The target is a MoaD/ThiS family protein from Actinomycetota, with the sequence: MMAGRCFVAVTVRMFAALREAAGETETQVPAGSVAEVLAEVRRRYGEPFTSRLALASVLVDGNTVDHDADTPVEDGAEVALLPPFSGGGFALFASSTGWAL

The starting design is a 92-residue minibinder: PSELEMLNKAKSIAQSIINKAQELVNKGIIKEEEYKIGVETYKKDGRWRGVIMFLIPKKAAYEVLKDFVDTLEIYIAKDDGVNVQFYLKVKN

The predicted pose of the binder on its target:
Amino acid sequence: MMAGRCFVAVTVRMFAALREAAGETETQVPAGSVAEVLAEVRRRYGEPFTSRLALASVLVDGNTVDHDADTPVEDGAEVALLPPFSGGGFALFASSTGWAL
Amino acid sequence: PSELEMLNKAKSIAQSIINKAQELVNKGIIKEEEYKIGVETYKKDGRWRGVIMFLIPKKAAYEVLKDFVDTLEIYIAKDDGVNVQFYLKVKN
């Protein structure tokens, strides 16, 4: 084991319908542009993830970015994938009457 | 904190957001079906974090969220001019 050093990677964090489609809440992806990071997760998870991703907002360290952006995602950055509520999928939803899936 | 503790904290904050949104529903400013809210947890650097996803008509967003700036990092995930979807990270 190398002395605690990690490979250059970014965390992709998936919520709701994307977490369900991926089967996990997060994954590590090689650092690259926004477009490259998203291409890698599309390759990794296939369908229905890819179709759901097309509808999602993409946030890099809290800043919304275009899916095709050439902007580099720096080492240690967080890429959050947030599908629309109306797009379906799993989230713990709450209303004045209680919590529901 | 444990995952359960963070989930409960996030749920408590989300319930407070619901209470504010319901005040606006009672005043007729928005309809109950016009807002949506969800809670999730995730792990970062060995620590559990909470996040709240929140959708509400843009006209109501400030009034509901203004009192949460000390407990939440507030990010806009989508703004279509009518509704805003927020990504709210629970502060630790």

Nothing here is measured in a lab: the structures and the effects of all replacements are computer predictions.

What happens when the starting binder takes I37T and V82E together?

The variant is less likely to bind, by the model. Beforehand, I37 on the binder's first strand only grazes target F85, L92 and F93, and V82, in a loop, has no lasting contact. Afterward, the model cannot place the binder with confidence. Threonine may be too polar for these hydrophobic surroundings, but this variant cannot separate the two replacements. The starting design remains the incumbent, the best so far.

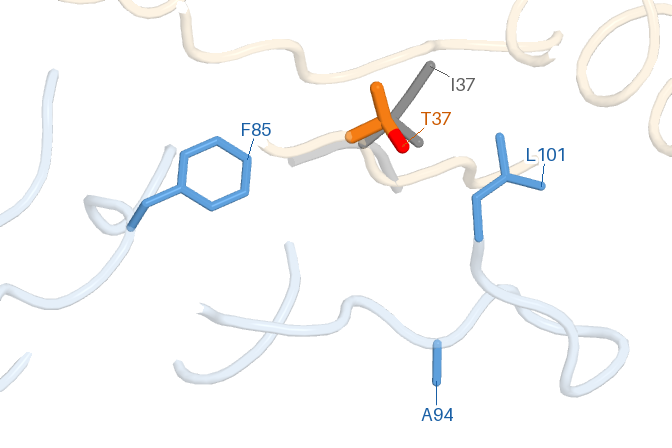
I37T is shown with target F85, A94 and L101, with the old side chain in gray, the new one in orange and target residues in blue. These views use one predicted model apiece and draw its polar contacts as dashes; the text follows the consensus of the predictions, so the two can differ.

How does the binder fare with E73D and Y75K, both on its third strand?

This pair is predicted to weaken binding. Binder E73 has no steady partner on the target, whereas Y75 rests against target G62. A glycine leaves backbone exposed for a flat ring to cover, which lysine may do less well. The variant has no reliable bound arrangement in which to check this, and the incumbent stays.

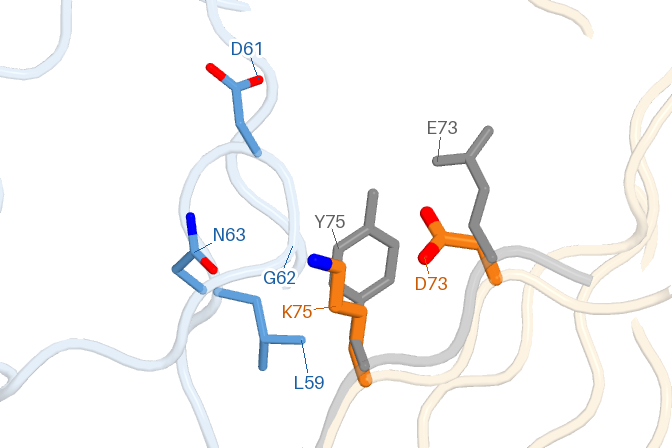
Y75K and E73D are shown with target L59, D61, G62 and N63.

What does V82E do on its own?

It is predicted to strengthen binding, and this variant becomes the incumbent. Neither valine nor glutamate at this loop position holds a target contact, and binder K89 loses its salt bridge to target E78, so the contacts do not explain the gain. The result does point to I37T as the likely liability in the first variant.

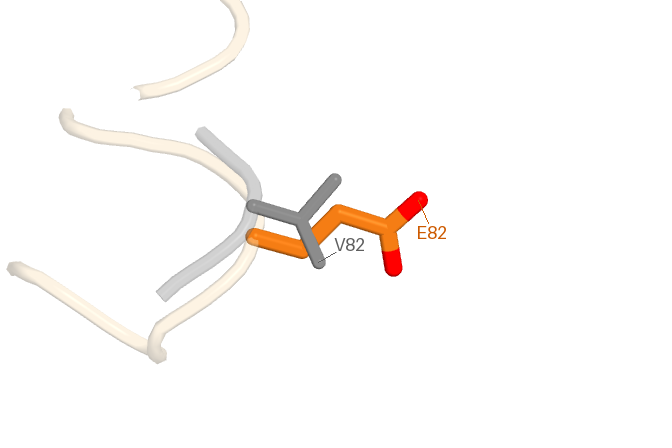
V82E is shown with no target residue near enough to draw.

With V82E in place, what follows from adding R49I and F86Y?

The model rates this variant more likely to bind, and both replacements are carried forward. Position 49 on the binder's second strand and position 86 on its fourth lack steady target contacts before and after. An effect on the binder's own sheet is conceivable, since isoleucine suits strands, but neither replacement can be credited alone.

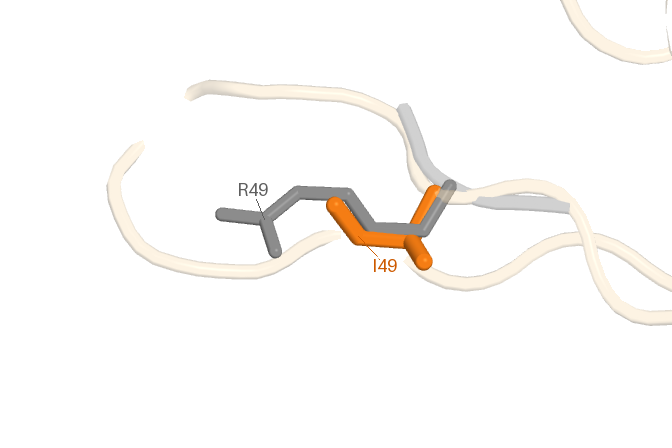
R49I is shown with no target residue close enough to include.

Does L24A, in the binder's first helix, make a difference?

Predicted binding is about the same, so the incumbent keeps L24. Neither side chain engages the target, and both are comfortable in a helix, which may be why the position tolerates the smaller one.

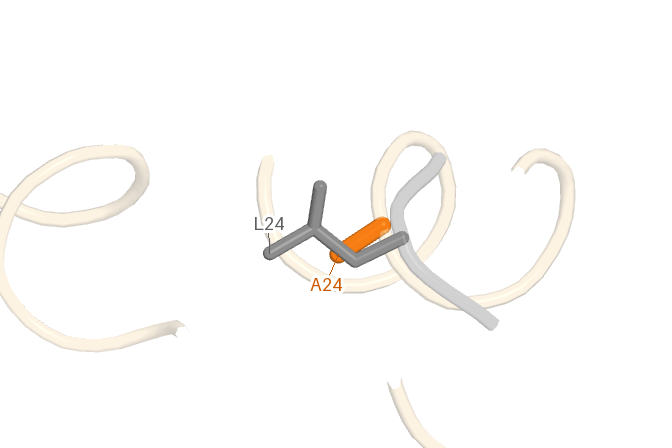
L24A is shown with no target residue in drawing range.

What is the effect of pairing D45N with Y75K?

By the model, the variant is less likely to bind and is set aside. Binder loop position 45 makes no steady contact either way. K75 still lies against target G62, as the tyrosine does. Both variants containing Y75K fall behind, suggesting that a flexible, charged chain is a poor substitute for the ring, although neither tests it alone.

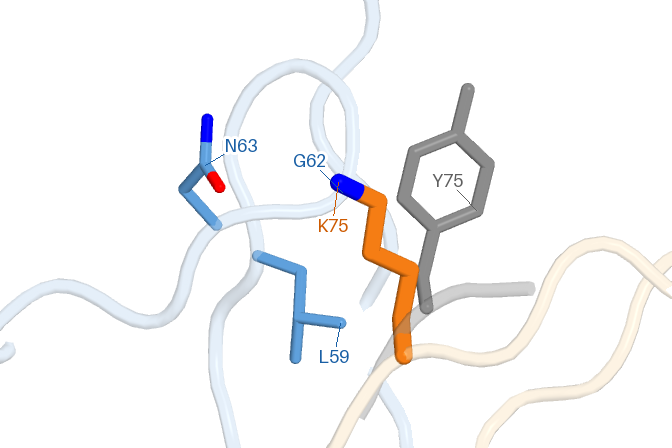
Y75K is shown with target L59, G62 and N63.

How does I37V compare with the incumbent?

It is about as likely to bind, by the model, and is not adopted. Binder I37 brushes target F85, while V37 brushes F85, L92 and F93, and binder M53 picks up a contact with target F90. Valine resembles threonine in shape but has no hydroxyl, so this peripheral position may care more about hydrophobic character than exact size.

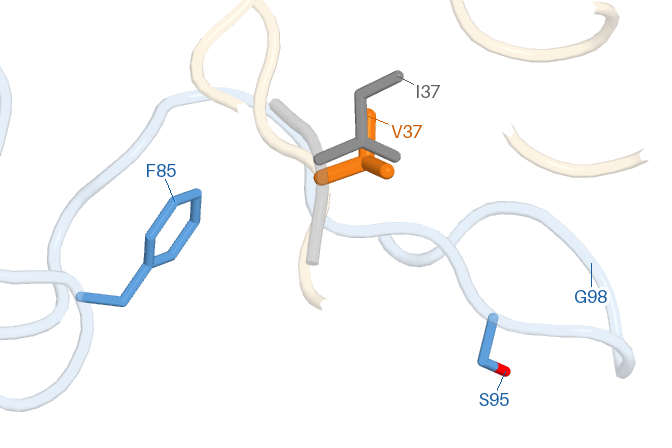
I37V is shown with target F85, S95 and G98.

What comes of V39I on the first strand together with L55G on the second?

Binding is predicted to weaken greatly, and the incumbent stands. Binder I39 sits more fully against target W99 than valine does, but G55 all but loses the leucine's contact with target F85. Binder Q85 also trades its hydrogen bond to the backbone of target P83 for contact with P84. Glycine removes hydrophobic surface and can loosen a strand, making L55G the likelier cause.

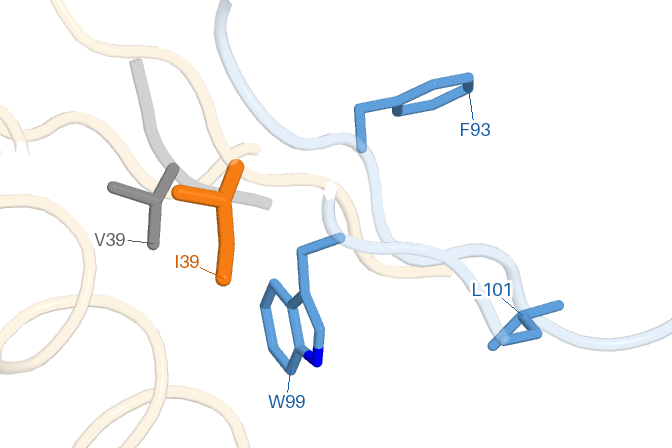
V39I is shown with target F93, W99 and L101.

What if the only replacement is Y42D, on the first strand?

The variant is far less likely to bind, by the model, and Y42 stays. In the incumbent, this ring lies against target R13 and F15; with aspartate, no dependable complex emerges. A negative charge might seem a good match for arginine, but the result suggests that the broad aromatic surface, able to meet both target side chains, matters more.

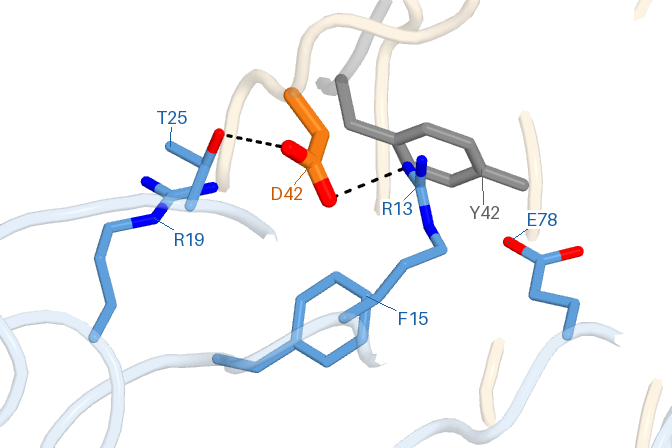
Y42D is shown with target R13, F15, R19, T25 and E78.

How do L55V and Y87V affect the design?

Together they are predicted to weaken binding sharply, and neither is kept. Binder L55 normally meets target F85, while Y87, on the fourth strand, covers target F15, L59, A80 and L82. The variant cannot be positioned confidently. Valine probably lacks the reach to cover these hydrophobic surfaces, though the share due to each replacement is unknown.

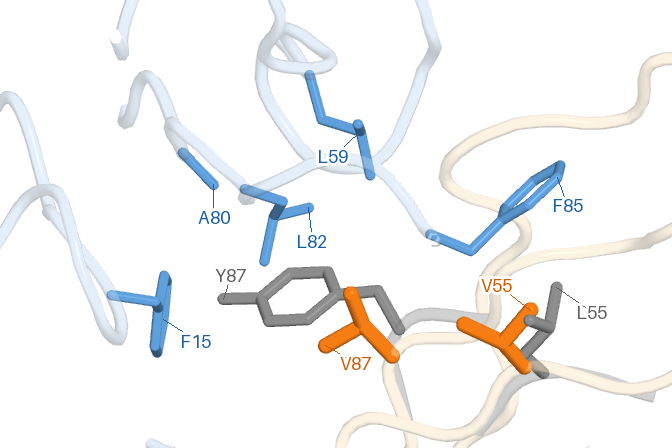
Y87V and L55V are shown with target F15, L59, A80, L82 and F85.

What about K9L combined with Y87F?

This variant is more likely to bind, by the model, and both replacements join the incumbent. Position 9 in the binder's first helix has no steady target contact in either form. F87 keeps the ring against target F15, L59 and L82, though no longer A80, and binder M53 loses its contact with target L82. The tyrosine hydroxyl appears dispensable on this hydrophobic patch, but the contacts do not reveal which replacement brings the gain.

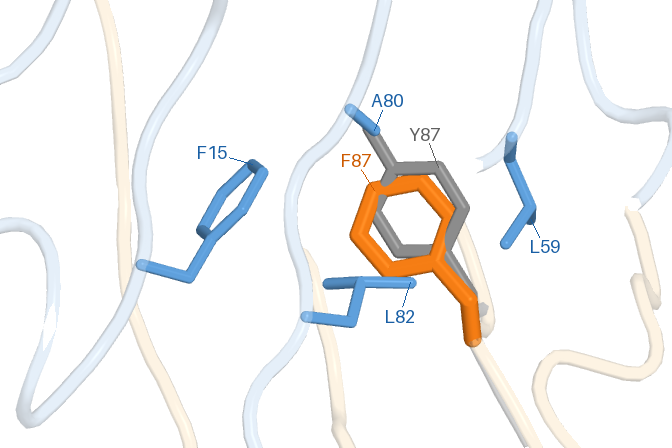
Y87F is shown with target F15, L59, A80 and L82.

What results from K43D on the first strand and M53Y on the second?

The model predicts much weaker binding, so the incumbent is unchanged. Binder K43 only skims target R13 and E26, whereas D43 makes a backbone hydrogen bond to R13. Y53 keeps the methionine's contact with target F85 and adds F15, L82 and F93, while binder Y35 reaches target F90. These added contacts do not explain the loss. The rigid ring may crowd the interface, or the new negative charge may sit poorly near target E26.

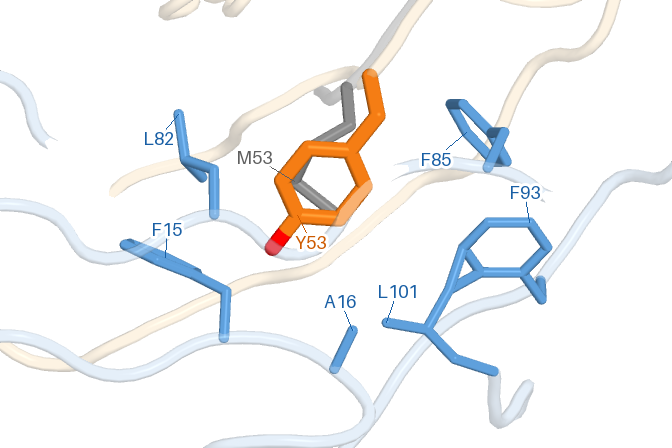
M53Y is shown with target F15, A16, L82, F85, F93 and L101.

How does the binder respond to A14D and L55P?

It becomes far less likely to bind, by the model, and both are dropped. Binder position 14, in the first helix, has no steady target contact before or after. P55 still meets target F85, but the binder shifts on the target and its M53 gains contact with target W99. Proline lacks the backbone NH used in strand pairing, and aspartate is poor in helices, so either could disturb the fold.

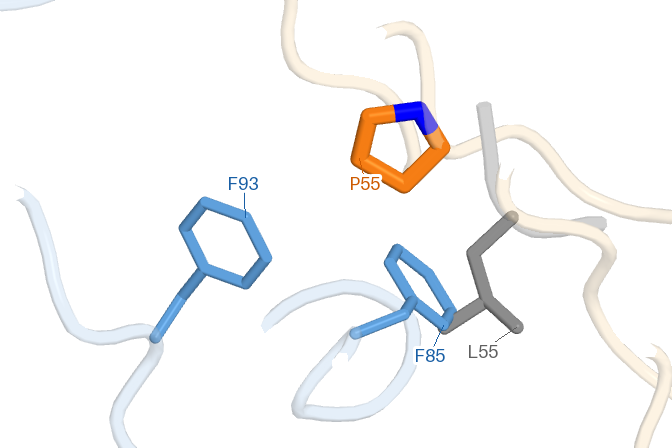
L55P is shown with target F85 and F93.

What happens with the isomer swaps I18L and L55I?

They are predicted to weaken binding greatly and are not retained. In the binder's first helix, L18 gains a faint contact with target L92. I55 still touches target F85, and binder M53 adds target F15 and L82. The contacts offer no clear explanation. Altered branching may upset the fit at position 55 or the packing around the helix.

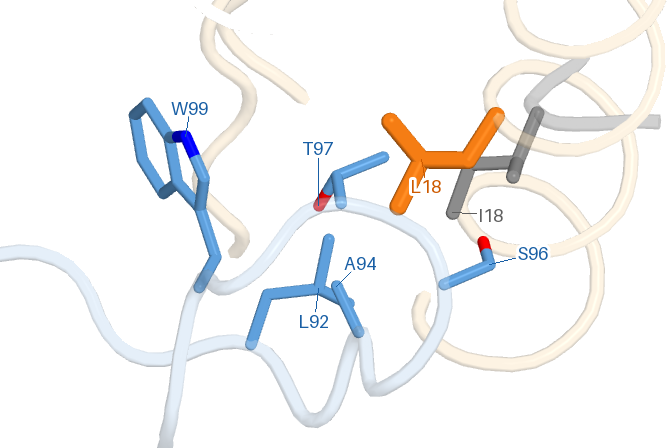
I18L is shown with target L92, A94, S96, T97 and W99.

Where do E40K and A77I leave the design?

The model finds it far less likely to bind, and the incumbent holds. Binder E40, on the first strand, leans on target F15, hydrogen-bonds to the backbone of A16 and forms a salt bridge with R19. Binder A77, on the third strand, makes a backbone hydrogen bond to target S57. The variant yields no trustworthy placement. Lysine could repel R19 and isoleucine could crowd the backbone pairing, but their effects are entangled here.

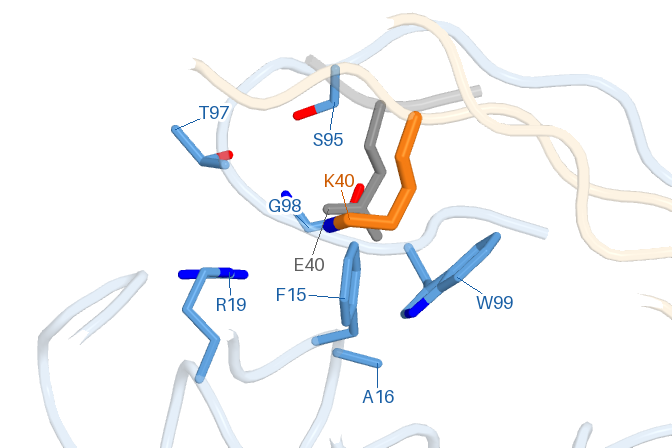
E40K is shown with target F15, A16, R19, S95, T97, G98 and W99.

And if the same positions take E40D and A77V?

Predicted binding again weakens by a large margin, and neither is adopted. Binder D40 keeps target F15 and the R19 salt bridge and adds F93, but the shorter chain loses the hydrogen bond to A16. V77 presses against target L59 and L82, and its backbone hydrogen bond moves from target S57 to T64. Lost reach at position 40, altered backbone pairing at 77, or both could be responsible.

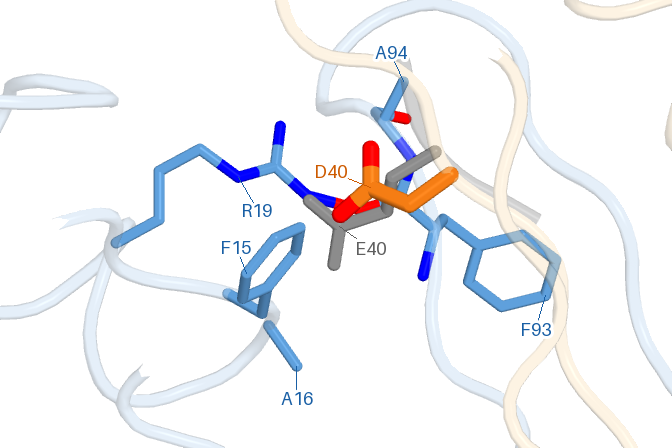
E40D is shown with target F15, A16, R19, F93 and A94.

What does A77I do by itself?

It makes the binder far less likely to bind, by the model, so alanine stays. No convincing complex is found even with binder E40 intact. Because A77 bonds to target S57 through its backbone, a small side chain probably lets the two chains approach closely. That reading also fits the changed hydrogen bond seen with valine.

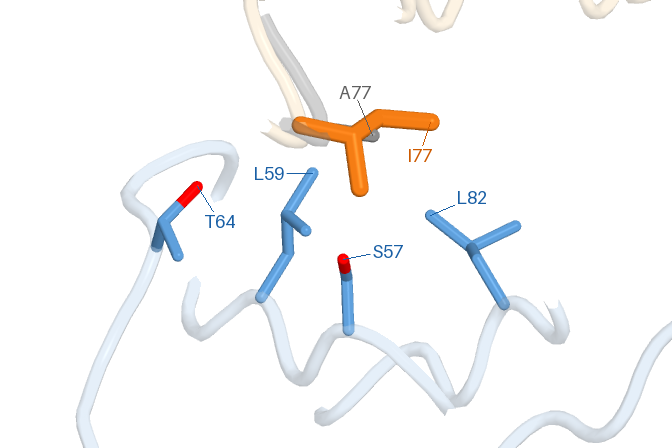
A77I is shown with target S57, L59, T64 and L82.

How does E40Q fare as a single replacement?

It is predicted to weaken binding, and E40 is retained. Binder Q40 hydrogen-bonds to the backbones of target M14 and A16 and contacts F15 and A94, while binder M53 gains target F15 and L82. The salt bridge to target R19, however, is gone. Glutamine has glutamate's length without its charge, suggesting that the charge outweighs these extra contacts.

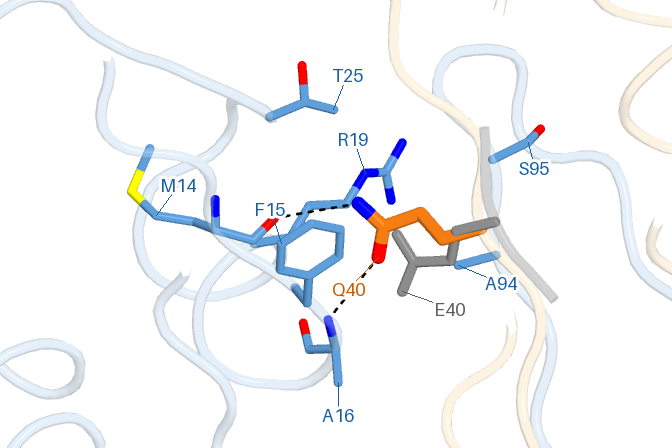
E40Q is shown with target M14, F15, A16, R19, T25, A94 and S95.

What is the outcome of L7F with M53A?

The variant is much less likely to bind, by the model, and is passed over. L7, in the binder's first helix, has no steady target contact, whereas F7 meets target F93, A94, S95 and W99, and binder K11 gains target F93. A53 still contacts target F85 and adds F90. The contacts alone do not account for the drop. Losing methionine's flexible bulk may leave a gap, or F7 may draw the target's tail into a less favorable arrangement.

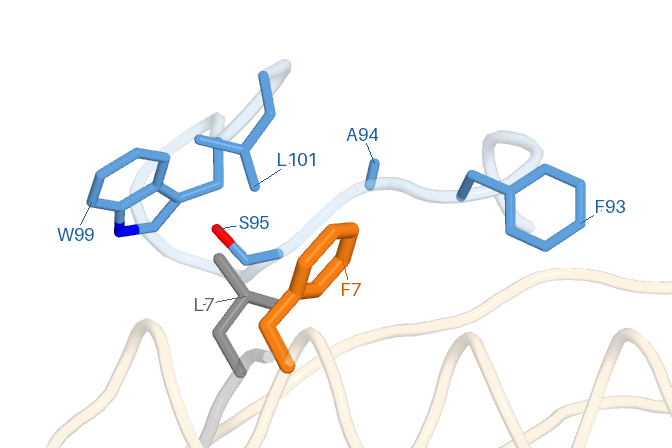
L7F is shown with target F93, A94, S95, W99 and L101.

The best design overall carries K9L, R49I, V82E, F86Y and Y87F. It has a confidently predicted interface and is far more likely to bind than the start, by the model. Its sequence is: PSELEMLNLAKSIAQSIINKAQELVNKGIIKEEEYKIGVETYKKDGRWIGVIMFLIPKKAAYEVLKDFVDTLEIYIAKDDGENVQYFLKVKN

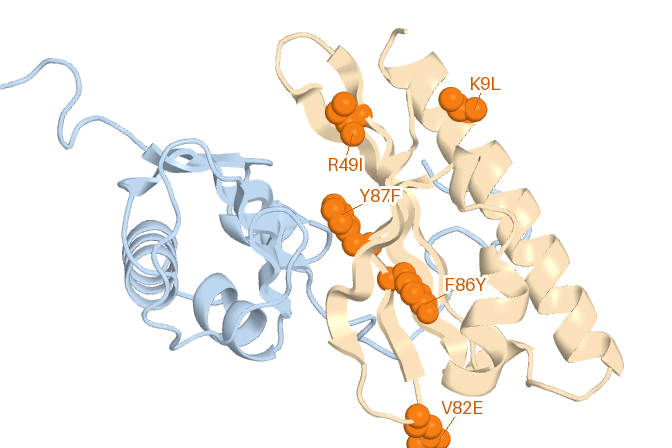
The whole final complex is shown with the target in pale blue, the binder in pale orange and side chains that differ from the start as orange spheres.

The predictions favor a binder whose strands cover the target's hydrophobic F15, L59, L82 and F85. That calls for aromatic rings at binder position 42, against target R13 and F15, and at position 87, against target F15, L59 and L82. Binder V51 also meets target F15, while binder K36, M53, L55 and Q85 gather around target F85. Methionine at 53, leucine at 55 and tyrosine at 75, over target G62, appear worth keeping, although the evidence for each comes from paired replacements.

Among polar contacts, the predictions favor glutamate at binder position 40, with both the charge for target R19 and the reach for the A16 backbone. They also favor a small alanine at 77, where binder I76 and A77 make backbone hydrogen bonds to target T64 and S57, respectively. In the final model, binder Q85 bonds to the backbone of target P83, binder K44 forms a salt bridge with target E78, and binder K11 and V39 touch the target's tail.

The predictions argue against stripping the aromatic rings, removing the charge at 40, adding branched bulk at 77, or putting glycine or proline at 55. Extra contacts are an unreliable guide, and every predicted gain includes a replacement with no steady target contact, so the favored approach is to preserve the central interface chemistry while varying positions outside it.